# A Minibinder on the Surface of a Bacteroidota Ester Cyclase

## The Two Partners

The target is an ester cyclase from Bacteroidota, and the shown sequence may be one domain of it. The binder is a 79-residue minibinder. Every structure and effect described here is a likely prediction from a structural model, computed rather than measured and not yet verified.

Target sequence: MIQFITGFHRAFSNISVQIHEVIGEANKVSLRKTITATHTGAFMGKAPTGKKVEMNVIEIDVLKDGRITDHWSRNDFMQVVQTL

Starting design: SATLAKLIALVAEAAKNGDPYAAELLIELLAIAASGLDGGNVEVTIIDEISPDKYRVKVKNRKTGEEKTVEVDLSDYLQ

The two are predicted to dock like this:
Amino acid sequence: MIQFITGFHRAFSNISVQIHEVIGEANKVSLRKTITATHTGAFMGKAPTGKKVEMNVIEIDVLKDGRITDHWSRNDFMQVVQTL
Amino acid sequence: SATLAKLIALVAEAAKNGDPYAAELLIELLAIAASGLDGGNVEVTIIDEISPDKYRVKVKNRKTGEEKTVEVDLSDYLQ
């Protein structure tokens, strides 16, 4: 997760995060987000295209013993990559 | 709400322990709580980073269109 975030920041700039829903129960939280950014760096062998991208994310995080012990997500990032 | 407050406490503990993802999540949850808007069906957008621990955030209730801009200060939770 941290490595994906770091790689994303290297290849994309002007990052904006919209959080559409936050749902919580006990020690679990779920979020639905839209992330927008501009492709300004090399990514997966592709030179920067300058294209604006939009990635939708649904995630669930489990919090226990002072840390995030589980992170599950689905997103449309691979579809976004195909447009570059 | 009491559920949101409990989640904020759990996430803040993870952020204190150095999880950068938890710090980002904490910003998002604190913005919702500080806005006073309904936590269900809200849109949260980070507008500015004022300082490393302080952010200006817009929160919008998507059902009513009501929105507020709030400042989120992580230093109260990461000390």

The starting design lays two helices and a strand across the target. In helix 1, binder residues Leu7, Leu10 and Val11 cover a largely nonpolar patch that includes the target's Val29 and Leu63, while Ala14 rests against the target's Arg67. In helix 2, Tyr21 sits among the target's Met1, Ile5, Ile68 and His71 and hydrogen-bonds to the acidic Glu59 and Asp61. Further along, Glu28 forms a salt bridge with the target's Lys33. In strand 1, Glu43 lies against the target's Gln18.

## Helix 1 and the Loop at Position 62

The first mutant combines L10P, in helix 1, with R62E, in a loop. It is predicted to be harmless, scoring about level with the starting design, which stays the best design so far. Leu10 touches the target's Asn27 and Leu63; Pro10 keeps only Leu63. Arg62 merely grazes the target's His20, whereas Glu62 hydrogen-bonds to its Gln18, and the binder's Leu4 now reaches Val22. The loss and the gains perhaps offset each other.

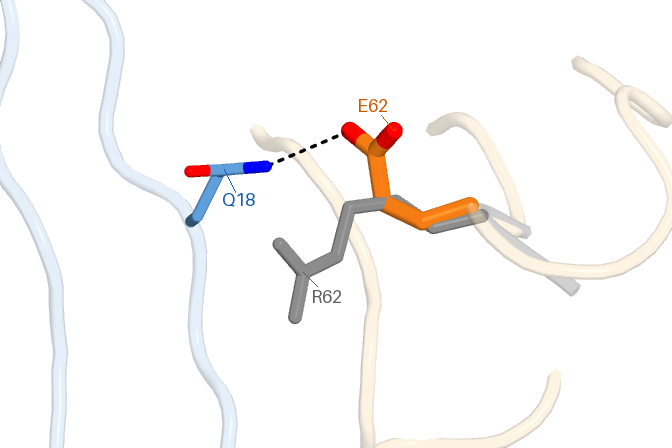
R62E, with the old binder laid onto the new pose: old side chain gray, new one orange, and the target's Gln18 blue. Here and below, any dashes link polar atoms that lie close in one sampled model; the description keeps to bonds found in a majority of the models.

The second mutant carries L10F and E13L, both in helix 1. It scores below the best design so far and is set aside. Leu10 had covered the target's Asn27 and Leu63, and Glu13 its Gly66. The model gives no dependable placement for the mutant, so its new contacts cannot be read. Phenylalanine is bulkier than leucine and may fit poorly here.

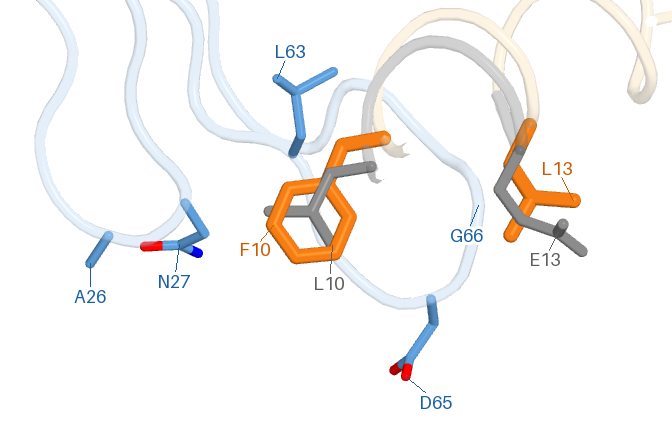
L10F and E13L, with the target's Asn27, Leu63 and Gly66 among the residues drawn.

## Helix 2 and Its Charged Neighbors

The next mutant pairs Y21H, in helix 2, with G39N, in a loop. It is predicted to strengthen binding and becomes the best design so far. His21 gives up the tyrosine's contacts with the target's Met1, Ile5 and Asp61, but keeps Ile68, His71 and the hydrogen bond to Glu59. Asn39 only brushes Ile19. Elsewhere, the binder's Asp19 gains contact with the target's Ile68, and Ile32 with Ile19. Histidine can carry a positive charge, which may suit this acidic corner, though the two mutations are not separated.

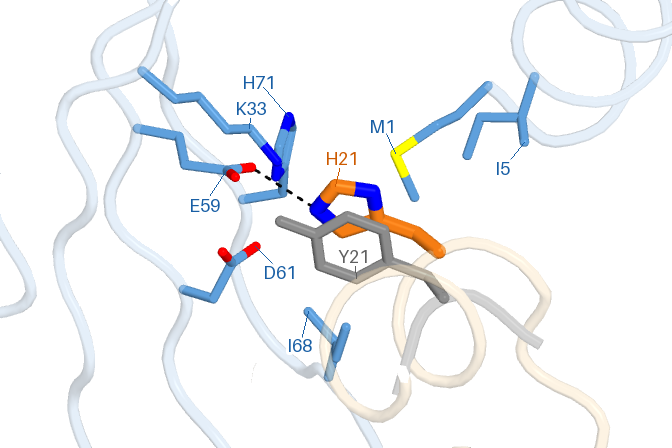
Y21H, with the target's Glu59, Asp61, Ile68 and His71 among the residues drawn.

E28K, in helix 2, and N39K, in the loop, come next. Together they are predicted to destabilize the complex severely, and the best design so far is unchanged. Glu28 had touched the target's Ile19 and held Lys33 in a salt bridge. No reliable pose remains to show what replaces this, but a lysine facing Lys33 would set like charges against each other, a probable source of trouble.

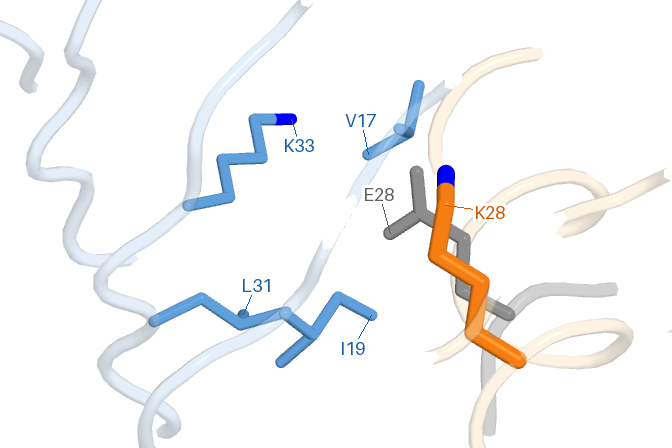
E28K, with the target's Ile19, Leu31 and Lys33 among the residues drawn.

## The Middle of Helix 1

Another mutant changes two neighbors in helix 1, E13R and A14L. It scores far below the best design so far and is not kept. Glu13 had rested on the target's Gly66 and Ala14 on its Arg67; the mutant's own contacts are too uncertain to describe. One likely problem is an added positive charge close to Arg67, but the larger residue at 14 could matter as well.

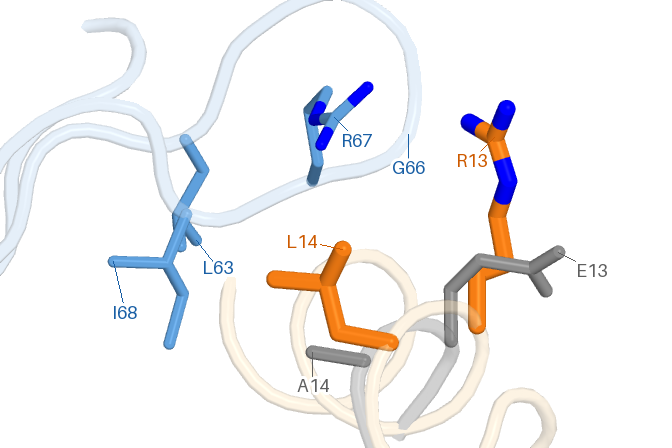
A14L and E13R, with the target's Gly66 and Arg67 among the residues drawn.

A14N, in helix 1, is then tried with E28I, in helix 2. The pair is predicted to be very harmful, so the best design so far stands. The model loses confidence in how this binder sits, leaving only the old contacts as a guide: Ala14 against the target's Arg67, and Glu28 with Ile19 and Lys33. Isoleucine has no charge with which to answer Lys33, which probably contributes.

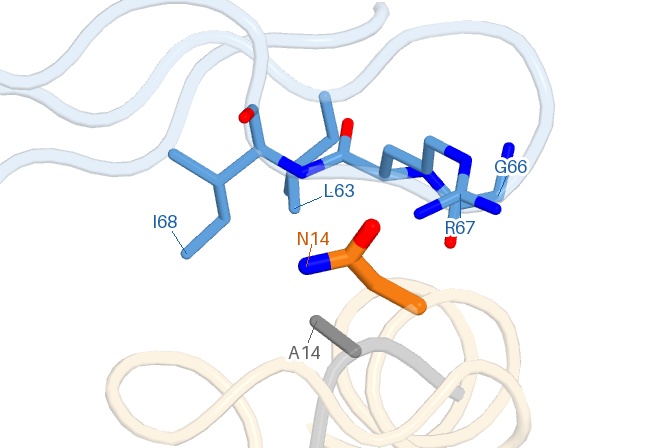
A14N, with the target's Leu63, Gly66 and Arg67 among the residues drawn.

## Helix 2, Strand 1 and the First Turn

The mutant with E28N, in helix 2, and E43H, in strand 1, is predicted to weaken binding greatly and is dropped. Asn28 still touches the target's Ile19 but loses the salt bridge to Lys33. His43 still lies on Gln18 but loses Glu43's hydrogen bond to the target's Ser16. A new hydrogen bond from His21 to Asp61 does not make up for this. Asparagine, being neutral, cannot replace the charge pairing, a plausible part of the cost.

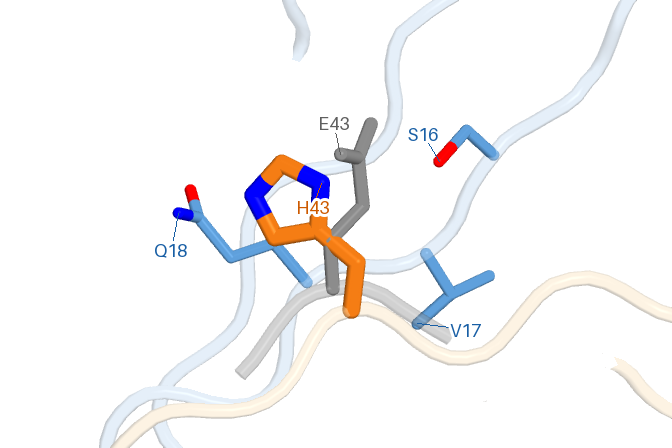
E43H, with the target's Ser16, Val17 and Gln18 drawn.

Four mutations follow together: T3L, L7N, N17Q and N39V, spread over the N-terminal loop, helix 1 and the loop at 39. The mutant scores below the best design so far and goes no further. Leu3 barely meets the target's Gly24, and Asn7 keeps Val29 but loses Gly24. Gln17 preserves the hydrogen bond to the backbone of Gly66. Val39 has no lasting contact, and Asp19 leaves Ile68. Polar asparagine is probably a poorer partner than leucine for Val29, but the four effects cannot be separated.

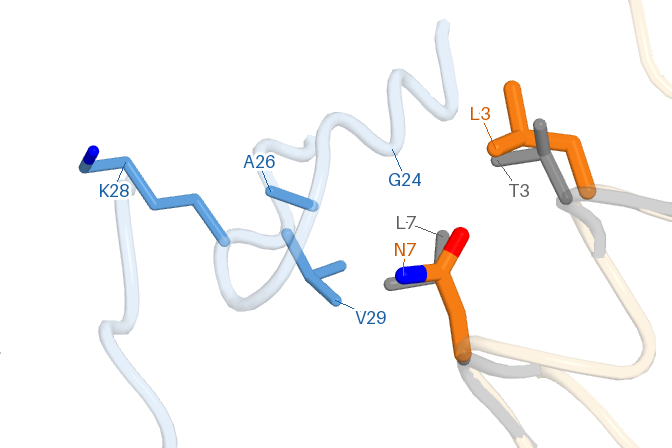
L7N and T3L, with the target's Gly24 and Val29 among the residues drawn.

E24Y, in helix 2, and V44D, in strand 1, make up the next mutant. It is predicted to be strongly destabilizing, leaving the best design so far in place. Tyr24 actually gains contact with the target's Phe4 and Ile5, where Glu24 had only skimmed Ile5 and Lys33. Asp44 keeps the strand's backbone hydrogen bond with Val17. The contacts do not explain so large a loss.

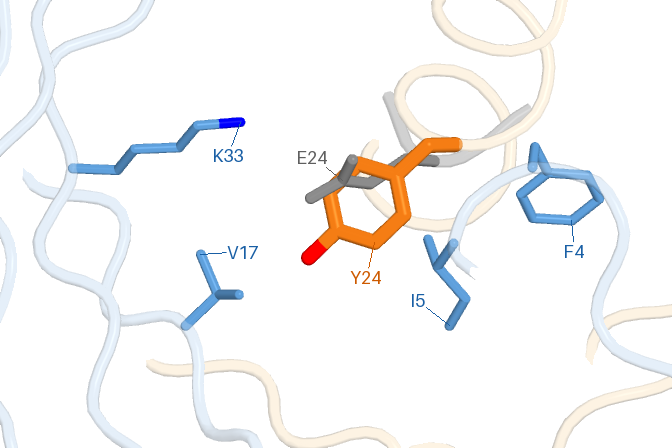
E24Y, with the target's Phe4, Ile5 and Lys33 among the residues drawn.

## Both Helices and the Pairing Strand

L10F returns, now with E28A in helix 2. This mutant is predicted to be markedly harmful and is rejected. Before the change, Leu10 covers the target's Leu63, and Glu28 touches Ile19 and pairs with Lys33. Afterwards the binder has no trustworthy position. Alanine is small and uncharged, so the salt bridge cannot form, which likely accounts for some of the loss.

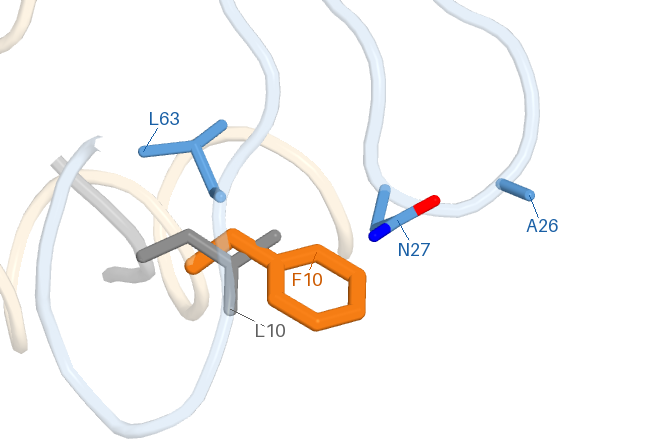
L10F, with the target's Ala26, Asn27 and Leu63 drawn.

The next mutant holds E28D in helix 2, G40P in the loop, and V42Y and E43D in strand 1. It is predicted to weaken binding, and the best design so far is retained. Asp28 keeps the target's Ile19 but not the salt bridge to Lys33. Pro40 grazes Ile19, His20 and Glu21; Tyr42 retains its backbone pairing with Ile19; Asp43 keeps the hydrogen bond to Ser16 but leaves Gln18. His21 gains a hydrogen bond to Asp61. Aspartate has the right charge but is shorter, perhaps too short to reach Lys33.

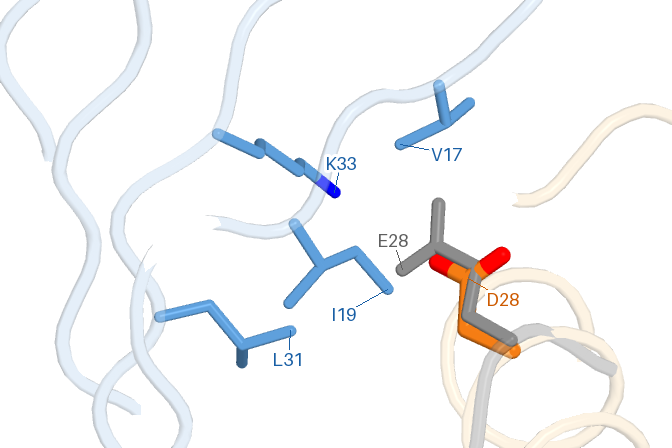
E28D, with the target's Ile19, Leu31 and Lys33 among the residues drawn.

L10F and A14Y place two aromatic residues in helix 1. The complex is predicted to be heavily destabilized, and the mutant is discarded. Leu10 had been in contact with the target's Leu63, and Ala14 with Arg67, but the modelled arrangement of the mutant is too doubtful to compare. Both new side chains are larger than the old ones, so crowding is a reasonable suspicion.

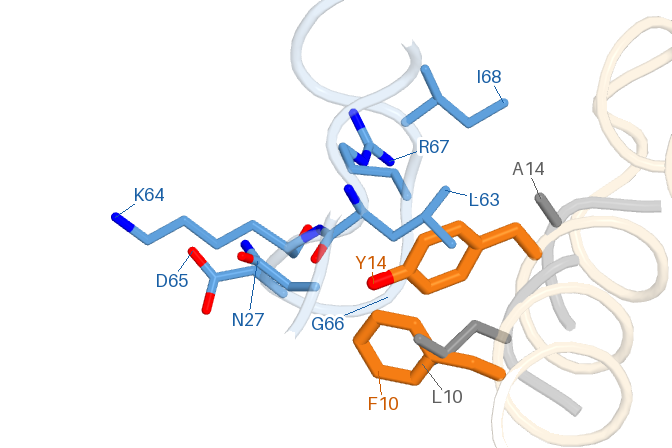
A14Y and L10F, with the target's Leu63 and Arg67 among the residues drawn.

D19L, in the loop between the helices, is combined with L25A, in helix 2. The mutant scores far below the best design so far, which remains as it was. Asp19 had touched the target's Ile68, and Leu25 its Leu31. No secure pose shows where the new residues go. Alanine offers much less nonpolar surface to Leu31 than leucine does, a likely handicap.

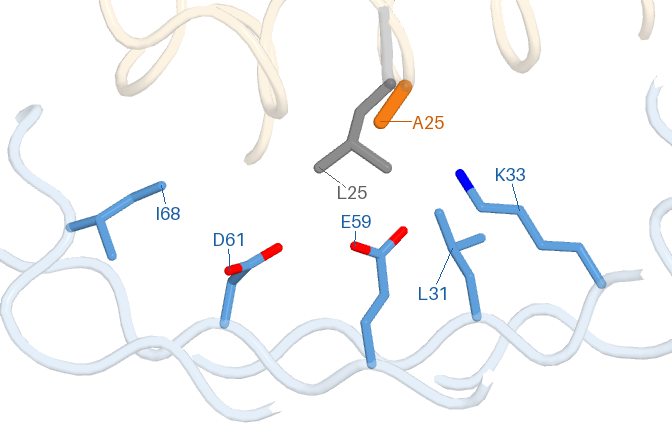
L25A, with the target's Leu31 and Ile68 among the residues drawn.

## The N-Terminal Segment

A2L, in the N-terminal loop, joins L7M, in helix 1. This mutant is predicted to stabilize the complex and becomes the best design so far. Ala2 had no lasting contact; Leu2 pairs backbone to backbone with the target's Gly24 and covers Gly24, Glu25 and Ala26. Met7 keeps Gly24 and Val29 and adds Val22. The backbone of Ser1 also hydrogen-bonds to Glu25. The larger nonpolar side chain at position 2 probably helps cover this edge.

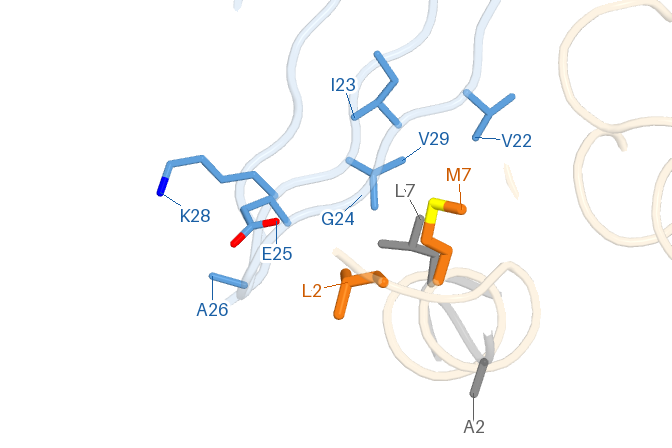
L7M and A2L, with the target's Val22, Gly24, Glu25 and Val29 among the residues drawn.

The following mutant has L2S, in the N-terminal loop, and R62E, in the loop near strand 1's target partner Gln18. It scores above its parent and is carried forward as the best design so far. Ser2 loses all of Leu2's contacts, and Ser1 its bond to Glu25. Glu62, however, hydrogen-bonds to Gln18, which Arg62 had only touched. Thr3 meets Gly24, His21 meets Ile68, and Ile32 meets Val22. The new polar contact at Gln18 may outweigh what is lost at position 2.

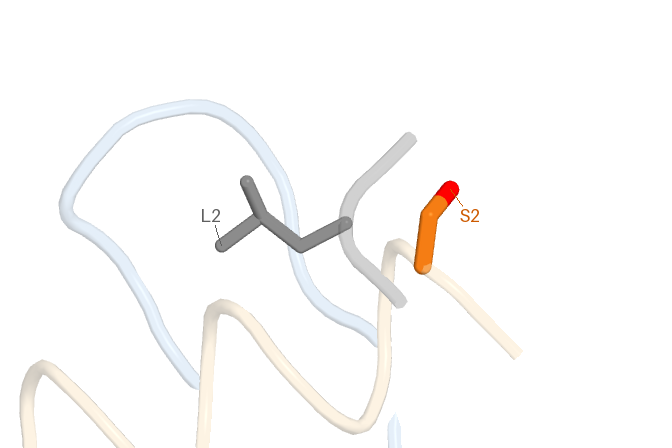
L2S, with the old binder laid onto the new pose and no target residue close enough to be drawn.

S2L, in the N-terminal loop, now comes with E13A in helix 1, L37A in a loop and E49K in strand 1. The combination is predicted to be helpful and becomes the best design so far. Leu2 recovers its backbone pairing with Gly24 and its cover over Gly24, Glu25 and Ala26, and Ser1 regains Glu25. Ala13 only skims Gly66. Positions 37 and 49 meet no target residue before or after. His21 gains Met1; Glu24 trades its salt bridge with Lys33 for contact with Gln3; Thr3 leaves Gly24. Restored nonpolar cover at position 2 is a likely contributor, not a proven one.

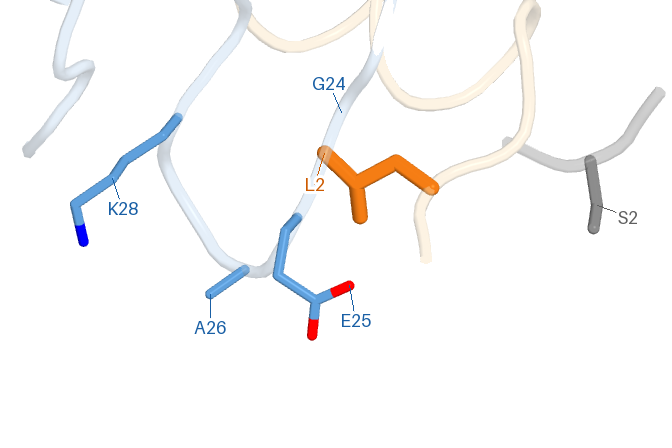
S2L, with the old binder laid onto the new pose and the target's Gly24, Glu25 and Ala26 among the residues drawn.

## The Loop at 39–40 and Position 21

N39K and G40P alter adjacent loop residues. The mutant is predicted to weaken binding and is not adopted. Asn39 had paired backbone to backbone with the target's Val22; Lys39 makes no stable contact. Pro40 gains Glu21 and Val22, and Glu43 gains Ser16, but Glu24 loses Gln3 and its hydrogen bonds to the backbone of Phe4 and Ile5. Proline's rigidity may disturb this loop.

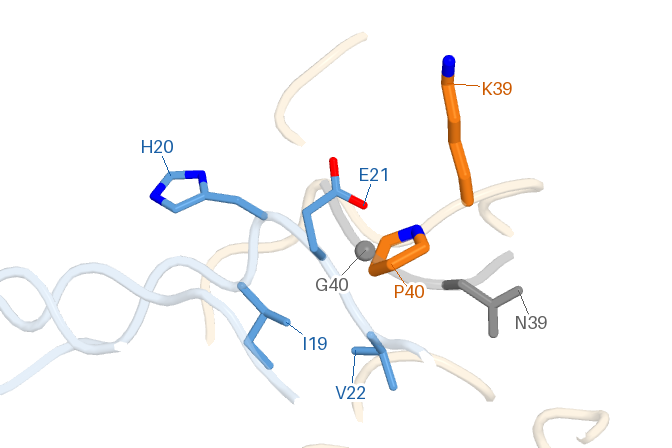
G40P and N39K, with the target's Ile19, His20, Glu21 and Val22 drawn.

L2Y, in the N-terminal loop, is paired with H21Y, in helix 2. The mutant scores below the best design so far, which is kept. Tyr21 regains the target's Ile5 and Asp61, and Pro20, Thr3 and Glu24 pick up Ile2, Gly24 and His9. Yet Tyr2 loses every contact Leu2 made, Ser1 loses Glu25, and Asp19 and Ala22 both leave Ile68. Tyrosine lacks histidine's capacity for positive charge near Glu59 and Asp61, which may count against it.

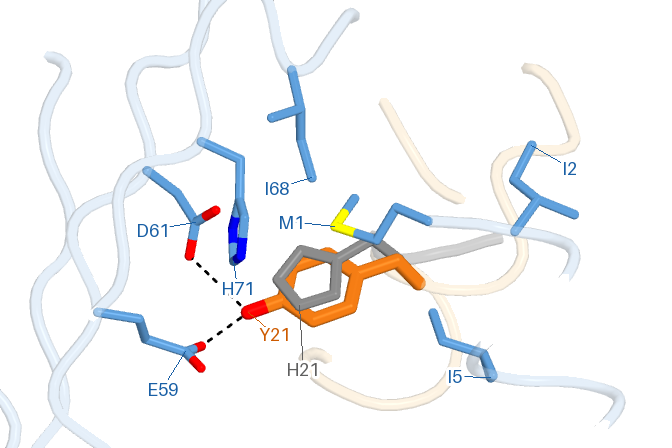
H21Y, with the target's Met1, Glu59, Asp61 and Ile68 among the residues drawn.

## The Selected Complex

The best design overall is the mutant that introduced S2L, E13A, L37A and E49K, on top of the changes kept earlier. It is predicted to bind far better than the starting design, with a confidently modelled interface.

Best design: SLTLAKMIALVAAAAKNGDPHAAELLIELLAIAASGADNGNVEVTIIDKISPDKYRVKVKNEKTGEEKTVEVDLSDYLQ

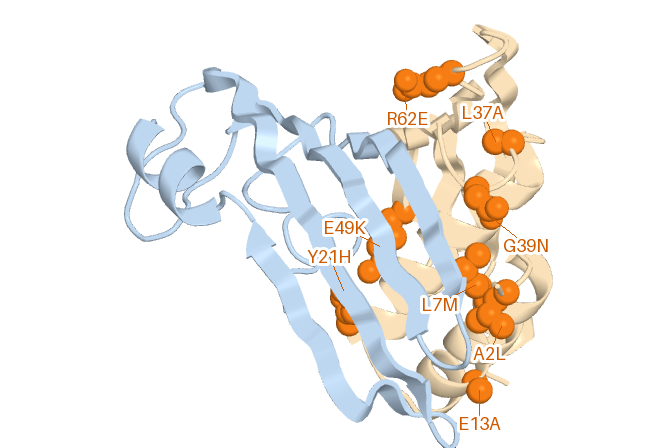
The whole final complex, target pale blue and binder pale orange, with the side chains that differ from the start as orange spheres.

## What This Target Wants from a Binder

The predictions favor an acidic side chain of glutamate's length at position 28, facing the target's Lys33. Lysine, isoleucine, asparagine, alanine and aspartate all accompany losses there, though never alone. At position 21, near Glu59 and Asp61, histidine is favored over tyrosine in both directions of exchange, each time with a companion mutation.

Helix 1 appears to want nonpolar residues of moderate size: leucine at 10 and methionine at 7. Phenylalanine at 10 always appears in losing mutants, while proline there is neutral alongside R62E. Position 14, against Arg67, seems to need small alanine; leucine, asparagine and tyrosine all fail in combination.

Leucine at position 2 covers Gly24 to Ala26 well, but serine also appears in an improved design, so its value is less certain. Glutamate at 62 gives a hydrogen bond to Gln18 and is neutral or better in company. Glutamate at 43 and leucine at 25 are also best left alone on present evidence.

Finally, the predictions advise against proline at 40 and against lysine or valine at 39, where the loop's backbone can pair with Val22. Above all, they warn against positive charge facing Lys33 and against bulk beside Arg67.